Researcher: The target is a transcriptional regulator from Brucella, possibly just one domain of it: MRDNTTKFHDILTRYKQVMAEVEQLTLTGRQIKFVRNELGESQMAFAERIGSTQVSVFRAEEKKEKLCTGLIVLTCLAAAEELGFDIPSDETLRDPVGE

The starting nanobody, numbered sequentially along its chain, is: QVQLVESGGGLVQAGGSLRLSCAASGRTFNGIPMGWFRQAPGKEREIVGAIIGNGGNTYYADSVRGRVTISRDYAQNTVYLQMNSLKPEDTAVYYCAALSLSSLGLPPTEENVRYWGQGTQVTVSS

Modeller: Every structure and binding outcome here is predicted by computation, and none is measured.

Researcher: Does N54→R, in the binder's CDR2, reduce affinity for the target?

Modeller: No, predicted affinity seems steady. N54 only grazes target Q24, while the arginine forms a backbone-to-backbone hydrogen bond with it and rests against target T26 and L67. The binder's G105 also gains a backbone hydrogen bond to target R14. The added contacts bring no clear benefit, so the starting design remains the current lead.

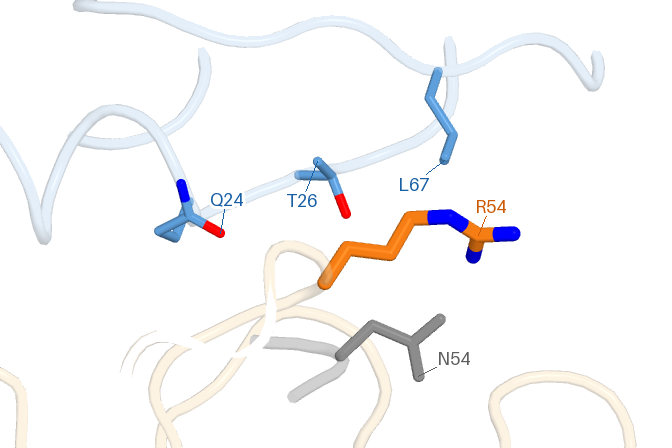
N54→R near target Q24, T26 and L67, with the old side chain gray, the new one orange and target residues blue. These views use one predicted model apiece and draw its polar contacts as dashes; the discussion ignores those that don't recur across predictions.

Researcher: What is the expected outcome of L101→Y in CDR3?

Modeller: Probably much weaker binding. L101 lies against the target's helical L77 and A78, with its backbone hydrogen-bonded to E81. With tyrosine, no reliable bound arrangement emerges. The larger ring may not fit as this design sits, and leucine stays.

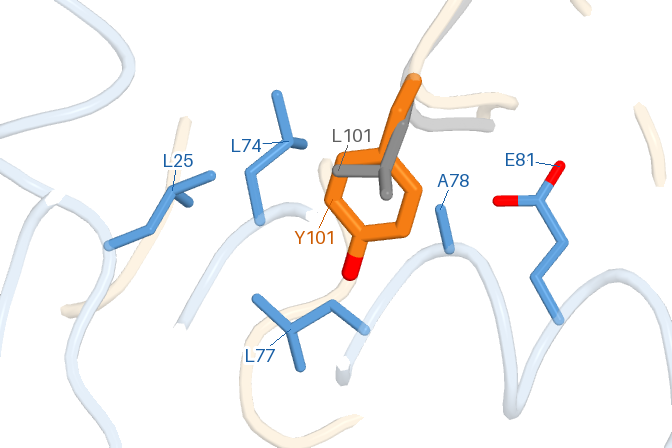
L101→Y beside target L77, A78 and E81.

Researcher: True or false: N57→S in CDR2 with S102→R in CDR3 binds about as well as the current lead.

Modeller: False; the variant is predicted to bind better and becomes the current lead. Serine gives up N57's hydrogen bond to the target's A20 backbone and most of its packing with E21 and Q24. But where S102 merely brushes target R14, R102 forms a salt bridge with E82, and binder L101 now reaches target L25. The charge pair is a plausible cause, though neither substitution is tested alone.

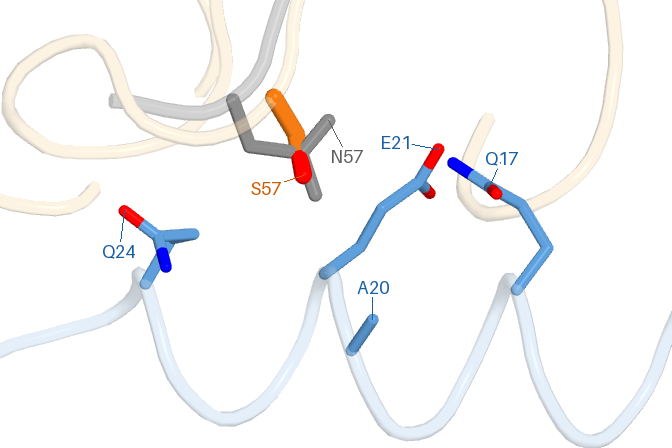
N57→S near target A20, E21 and Q24.

Researcher: Does F29→T in CDR1 weaken binding?

Modeller: No, computed affinity is about the same. Neither side chain makes a lasting contact with the target, so losing the ring seems to cost little. The substitution isn't carried forward.

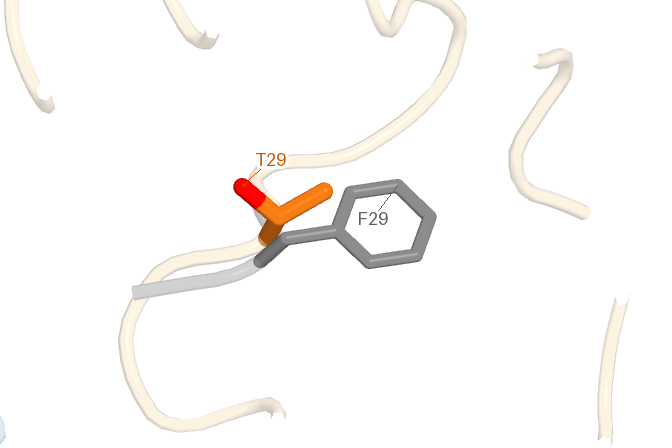
F29→T, with no target residue close enough to draw.

Researcher: What should we expect from I52→T in CDR2?

Modeller: Probably diminished binding, so isoleucine stays. I52 sits against target E21 and Q24. Threonine keeps both and adds L25, so the contacts alone don't explain the decline. Perhaps a smaller, more polar group covers this stretch of helix less well.

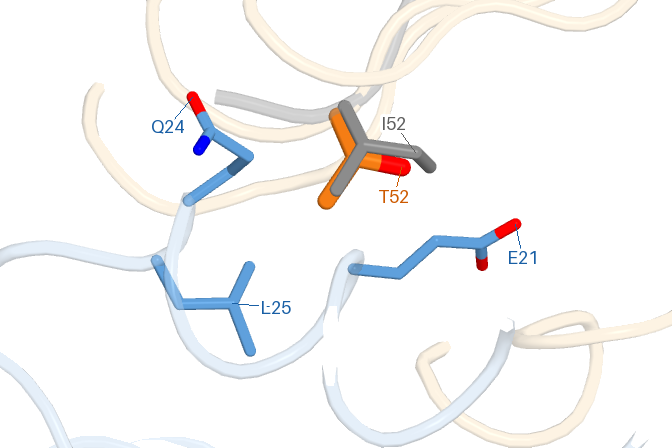
I52→T with target E21, Q24 and L25.

Researcher: True or false: G105→D in CDR3 leaves binding about equal.

Modeller: False; predicted binding is far worse, and no dependable complex forms in the model. G105 hydrogen-bonds through its backbone to target E21. Aspartate puts a side chain where there was none and brings negative charge near that glutamate, and either could be harmful. Glycine is kept.

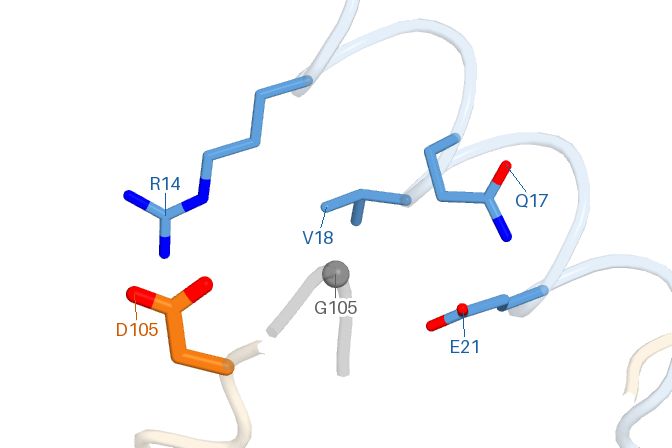
G105→D laid onto the earlier design's pose, near target R14 and E21.

Researcher: Does I32→P in CDR1, together with L101→Y, reduce affinity?

Modeller: Yes, modelled affinity decreases, and the current lead stands. I32 lightly touches target L77, whereas proline makes no steady contact. Y101 keeps the leucine's contacts with target L25 and L77 and its backbone bond to E81, but loses A78. Binder F29 picks up target S89, while I52 lets go of Q24. The ring finds a place this time, though apparently not a snug one.

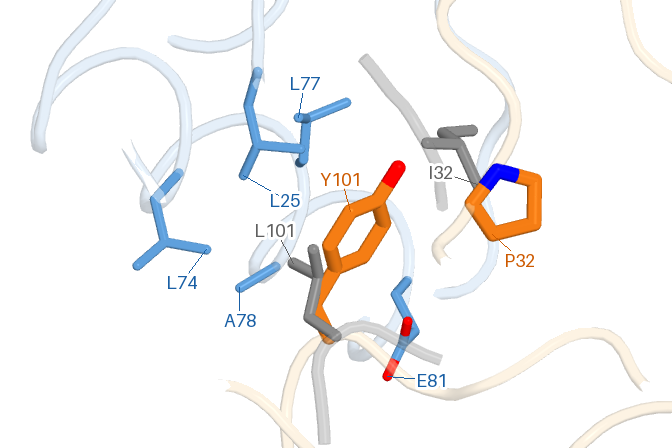
L101→Y and I32→P around target L25, L77, A78 and E81.

Researcher: What is the likely result of L104→N with G105→S, both in CDR3?

Modeller: Probably greatly diminished binding, with no trustworthy placement on the target. In the current lead, L104 leans on target E21 and G105's backbone bonds to it. The pair makes a hydrophobic residue polar and adds bulk at the glycine. Either could disrupt the loop, and neither is kept.

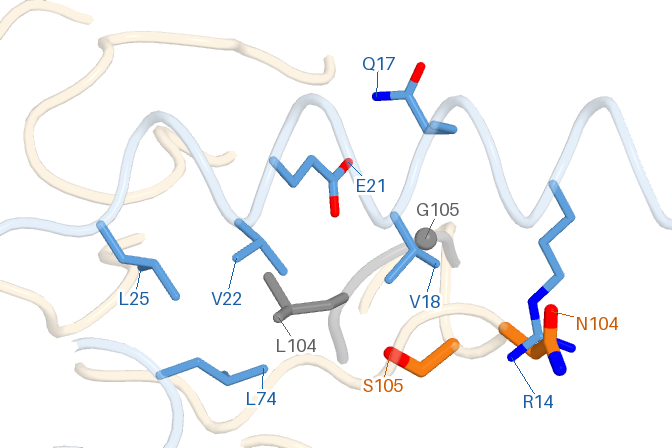
L104→N and G105→S laid onto the earlier design's pose, near target R14, V18 and E21.

Researcher: True or false: S100→G in CDR3 makes little difference.

Modeller: False; the variant is predicted to bind worse. S100 hydrogen-bonds to target E81, which glycine hardly reaches, and neighbouring L101 loses target L25. A small hydroxyl suits a carboxylate partner and may also steady the loop, so serine remains.

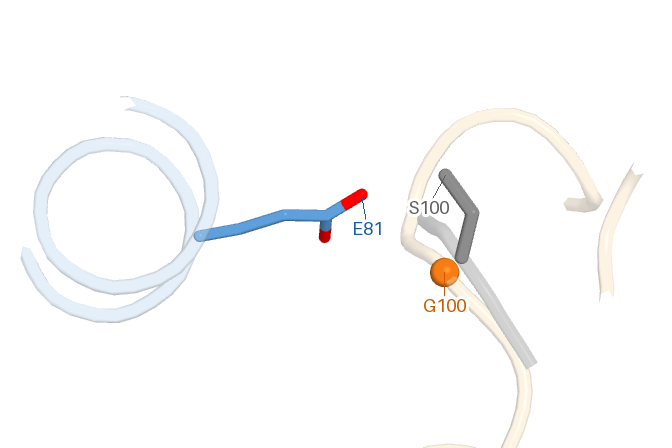
S100→G next to target E81.

Researcher: Does I52→M lower affinity?

Modeller: Yes, predicted affinity falls. Methionine keeps the contact with target E21 but loses Q24. Taken with the threonine result, this suggests the site favors isoleucine's particular combination of branching and hydrophobic bulk. I52 is retained.

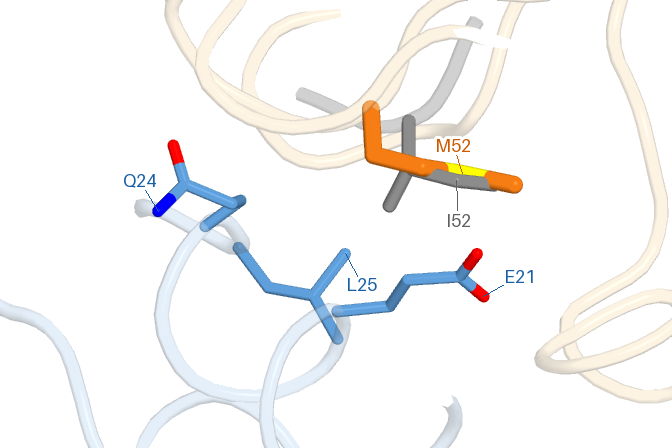
I52→M with target E21, Q24 and L25.

Researcher: What is expected of S57→Y in CDR2?

Modeller: Probably unchanged binding. Serine only skims target A20, E21 and Q24, while the ring lies along Q17, A20 and Q24. Binder T28 also gains a hydrogen bond to the target's I87 backbone. Covering more of this helix seems to earn little, and the current lead keeps its serine.

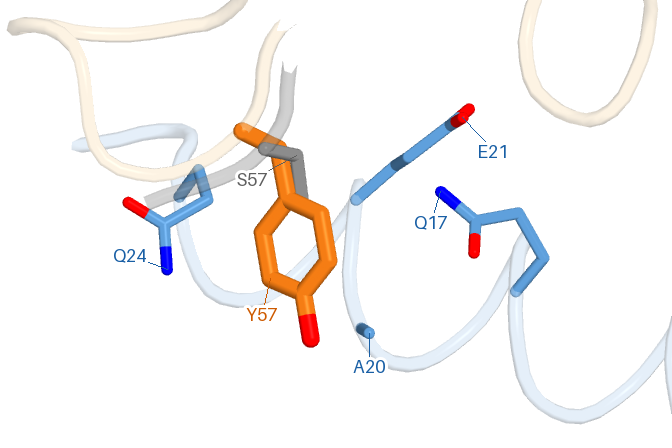
S57→Y beside target Q17, A20 and Q24.

Researcher: The next step combines F29→T, I32→P and P33→I in CDR1 with L106→R in CDR3. True or false: it binds about as well as the current lead.

Modeller: False; it is predicted to bind better, and all four are carried forward. T29 meets target S89, which F29 does not, and P32 settles against L77, which I32 only brushes. Position 33 has no steady contact either way. R106 replaces leucine's packing against target R14 with a nearby like charge, normally a liability.

The backbones of binder Q1 and V2 now bond to target D86. Binder R27 trades its D86 salt bridge for a backbone bond with S89, while I52 loses target Q24 and L101 loses L25. CDR1 may be reseating against the target's loop around S89, but no single substitution can take the credit.

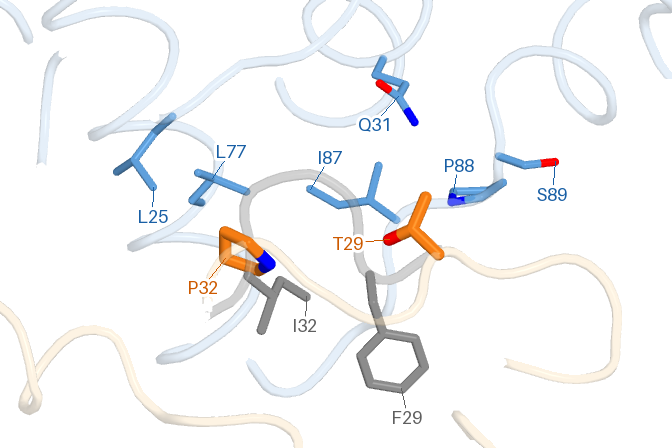
F29→T and I32→P near target L77, I87 and S89.

Researcher: Does G105→K reduce affinity?

Modeller: Yes, computed affinity drops sharply. Glycine's backbone bonds to target R14 and E21 disappear, and lysine makes no stable contact. Binder R106 moves away from R14 to form a salt bridge with E21, and V2 loses its bond to target D86. Since both charges fare badly at 105, the likelier problem is having a side chain at all. Glycine stays.

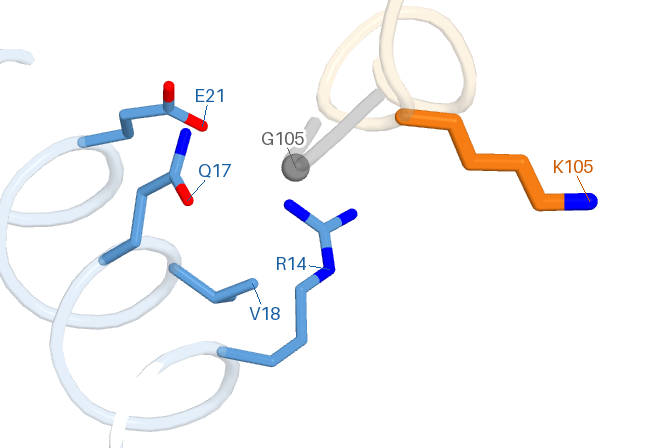
G105→K near target R14, V18 and E21.

Researcher: What is the expected outcome of T28→L and T29→Y in CDR1, I52→H in CDR2 and L101→R in CDR3?

Modeller: Probably far weaker binding; the prediction yields no credible complex, and the set is dropped. In the current lead, T28 touches target D86, T29 touches S89, I52 touches E21, and L101 lies against L77, A78 and E81. Burying arginine beside hydrophobic residues could be costly, but all three loops change, so the cause can't be singled out.

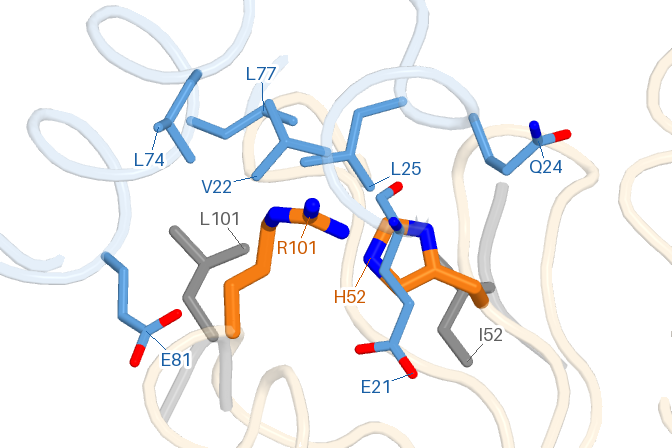
L101→R and I52→H laid onto the earlier design's pose, near target E21, Q24, L77 and E81.

Researcher: True or false: I52→M and G56→A in CDR2, with R102→Y and R114→G in CDR3, leave binding about equal.

Modeller: False; modelled binding is much worse, and none is adopted. M52 still touches target E21, but A56 lacks glycine's backbone bond to Q24. Y102 gives up the E82 salt bridge and only grazes E81, and G114 loses the arginine's contact with E81. The backbone bonds from binder V2 to target D86 and from L104 to R14 also go, and R106 leaves R14. Removing both arginines from an acidic patch plausibly hurts, though I52→M is already unfavorable alone in an earlier design.

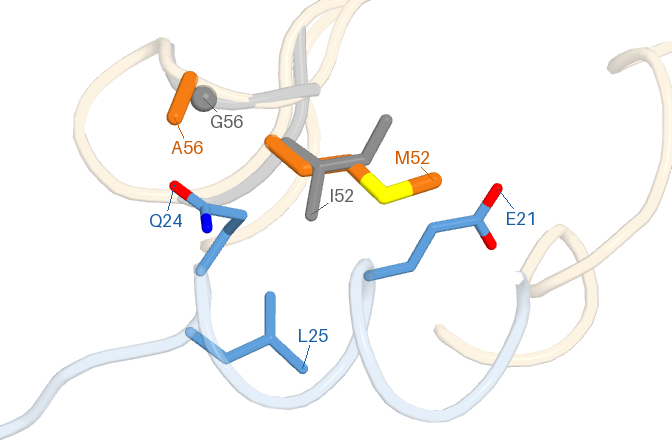
I52→M and G56→A beside target E21, Q24 and L25.

Researcher: Do G53→E in CDR2 and R114→W in CDR3 weaken binding?

Modeller: Yes, predicted affinity falls steeply, so the current lead holds. G53 just skims target Q24 and L25, whereas glutamate hydrogen-bonds to both the backbone and side chain of T26. W114 lies against target E81 as arginine does, but without a complementary charge. Binder I52 regains target Q24, while V2 loses D86 and R27 loses T92. The new hydrogen bonds may come at the price of shifting the binder, though the two substitutions can't be separated.

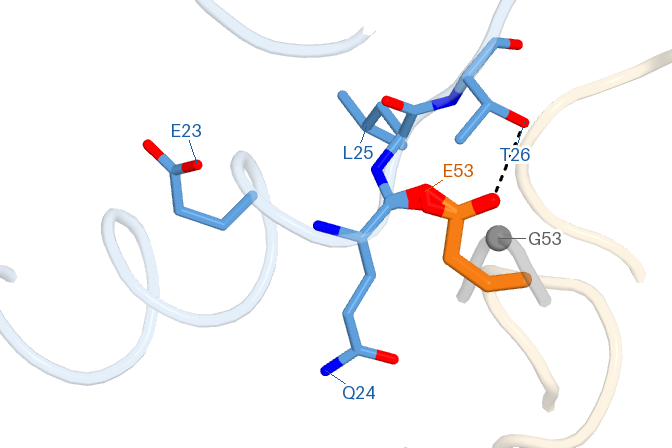
G53→E near target Q24, L25 and T26.

Researcher: What should come of R27→E and T28→I in CDR1, with S100→K and G105→K in CDR3?

Modeller: Probably severely diminished binding, with no convincing docked arrangement. In the current lead, R27's backbone bonds to target S89 and T92, T28 rests on D86, S100 bonds to E81, and G105 bonds to R14 and E21. G105→K is very damaging by itself, so this says little about the others. All are discarded.

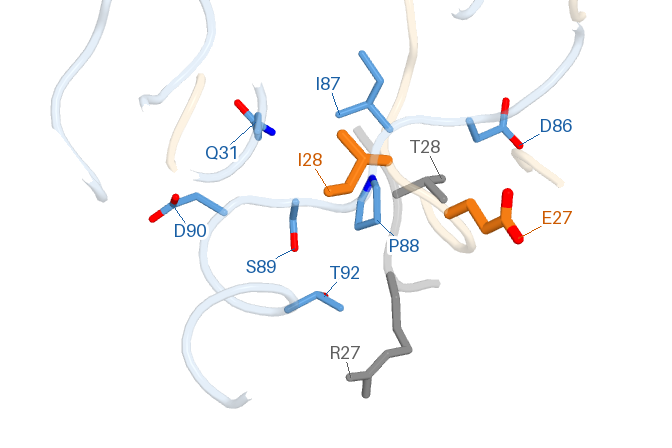
R27→E and T28→I laid onto the earlier design's pose, near target D86, S89 and T92.

Researcher: True or false: L101→Y, made on the current lead, leaves binding about equal.

Modeller: False; predicted binding is far better, and this becomes the current lead. Tyrosine keeps leucine's contacts with target L77, A78 and E81, including the backbone bond to E81. It also reaches L74 and E82, and hydrogen-bonds to E82. That suits a hydrophobic ring with a polar tip. Binder P32 gains target L25 and T26, and G26 gains a backbone bond to S89, while Q1 and V2 release D86 and R27 no longer rests against T92.

Researcher: Why does the same substitution fare so differently before?

Modeller: Its surroundings differ. The earlier variant with P32 and Y101 already has R102, so those residues aren't sufficient. This one adds T29, I33 and R106, and some or all of them presumably let the ring seat properly.

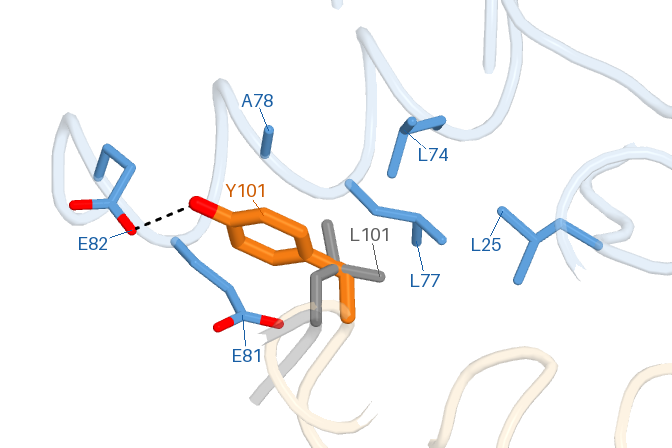
L101→Y among target L74, L77, A78, E81 and E82.

Researcher: Does combining T28→M in CDR1, I52→R and S57→H in CDR2, and R114→N in CDR3 reduce affinity?

Modeller: Yes, expected affinity collapses, and no reliable binding mode remains. In the current lead, T28 contacts target D86, I52 contacts E21, Q24 and L25, S57 contacts Q24, and R114 forms a salt bridge with E81. Losing the isoleucine and the charge pair are both plausible causes, but neither is isolated here. The set isn't kept.

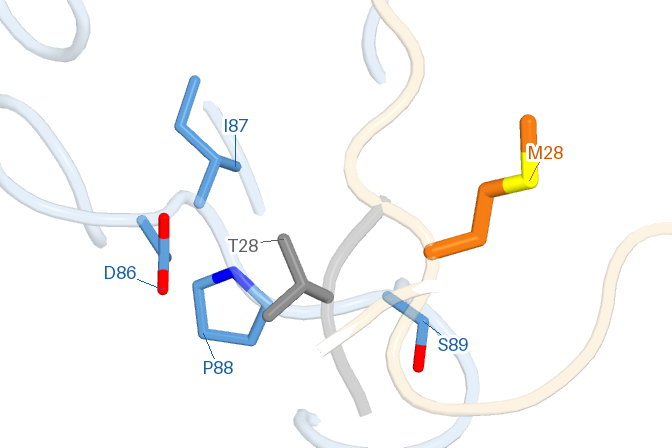
T28→M laid onto the earlier design's pose, near target D86, I87 and S89.

Researcher: Which design is best overall?

Modeller: The one carrying F29→T, I32→P, P33→I, N57→S, L101→Y, S102→R and L106→R, which is predicted to bind far better than the start: QVQLVESGGGLVQAGGSLRLSCAASGRTTNGPIMGWFRQAPGKEREIVGAIIGNGGSTYYADSVRGRVTISRDYAQNTVYLQMNSLKPEDTAVYYCAALSYRSLGRPPTEENVRYWGQGTQVTVSS

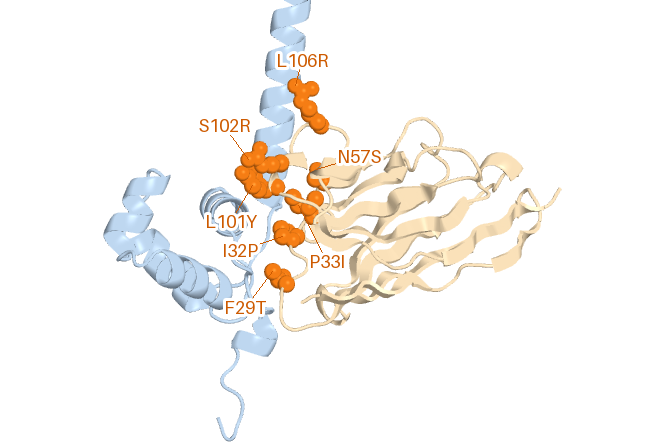
The final complex, with the target pale blue, the binder pale orange and side chains that differ from the start as orange spheres.

Researcher: So what does this target want from a binder?

Modeller: Along the target helix from L74 to E82, the predictions favor a small hydrogen-bond donor at binder position 100 and, once the surrounding loops suit it, tyrosine at 101. Arginines at 102 and 114 pair with target E82 and E81, although their value is only seen in combined changes.

Against the target's R14 to L25 stretch, they favor isoleucine at 52 and glycine at 105, with L104 adding hydrophobic contact. In CDR1, P32 and I33 meet target L25, while binder residues 26 to 29 hold the target's D86 to T92 segment largely through backbone bonds. Positions 54 and 57 appear more tolerant.

The predictions argue against adding a side chain at 105, replacing I52, removing the hydroxyl at 100 or stripping positive charge from beside the acidic patch. They also caution against judging a substitution by its added contacts alone, or by its result in just one background.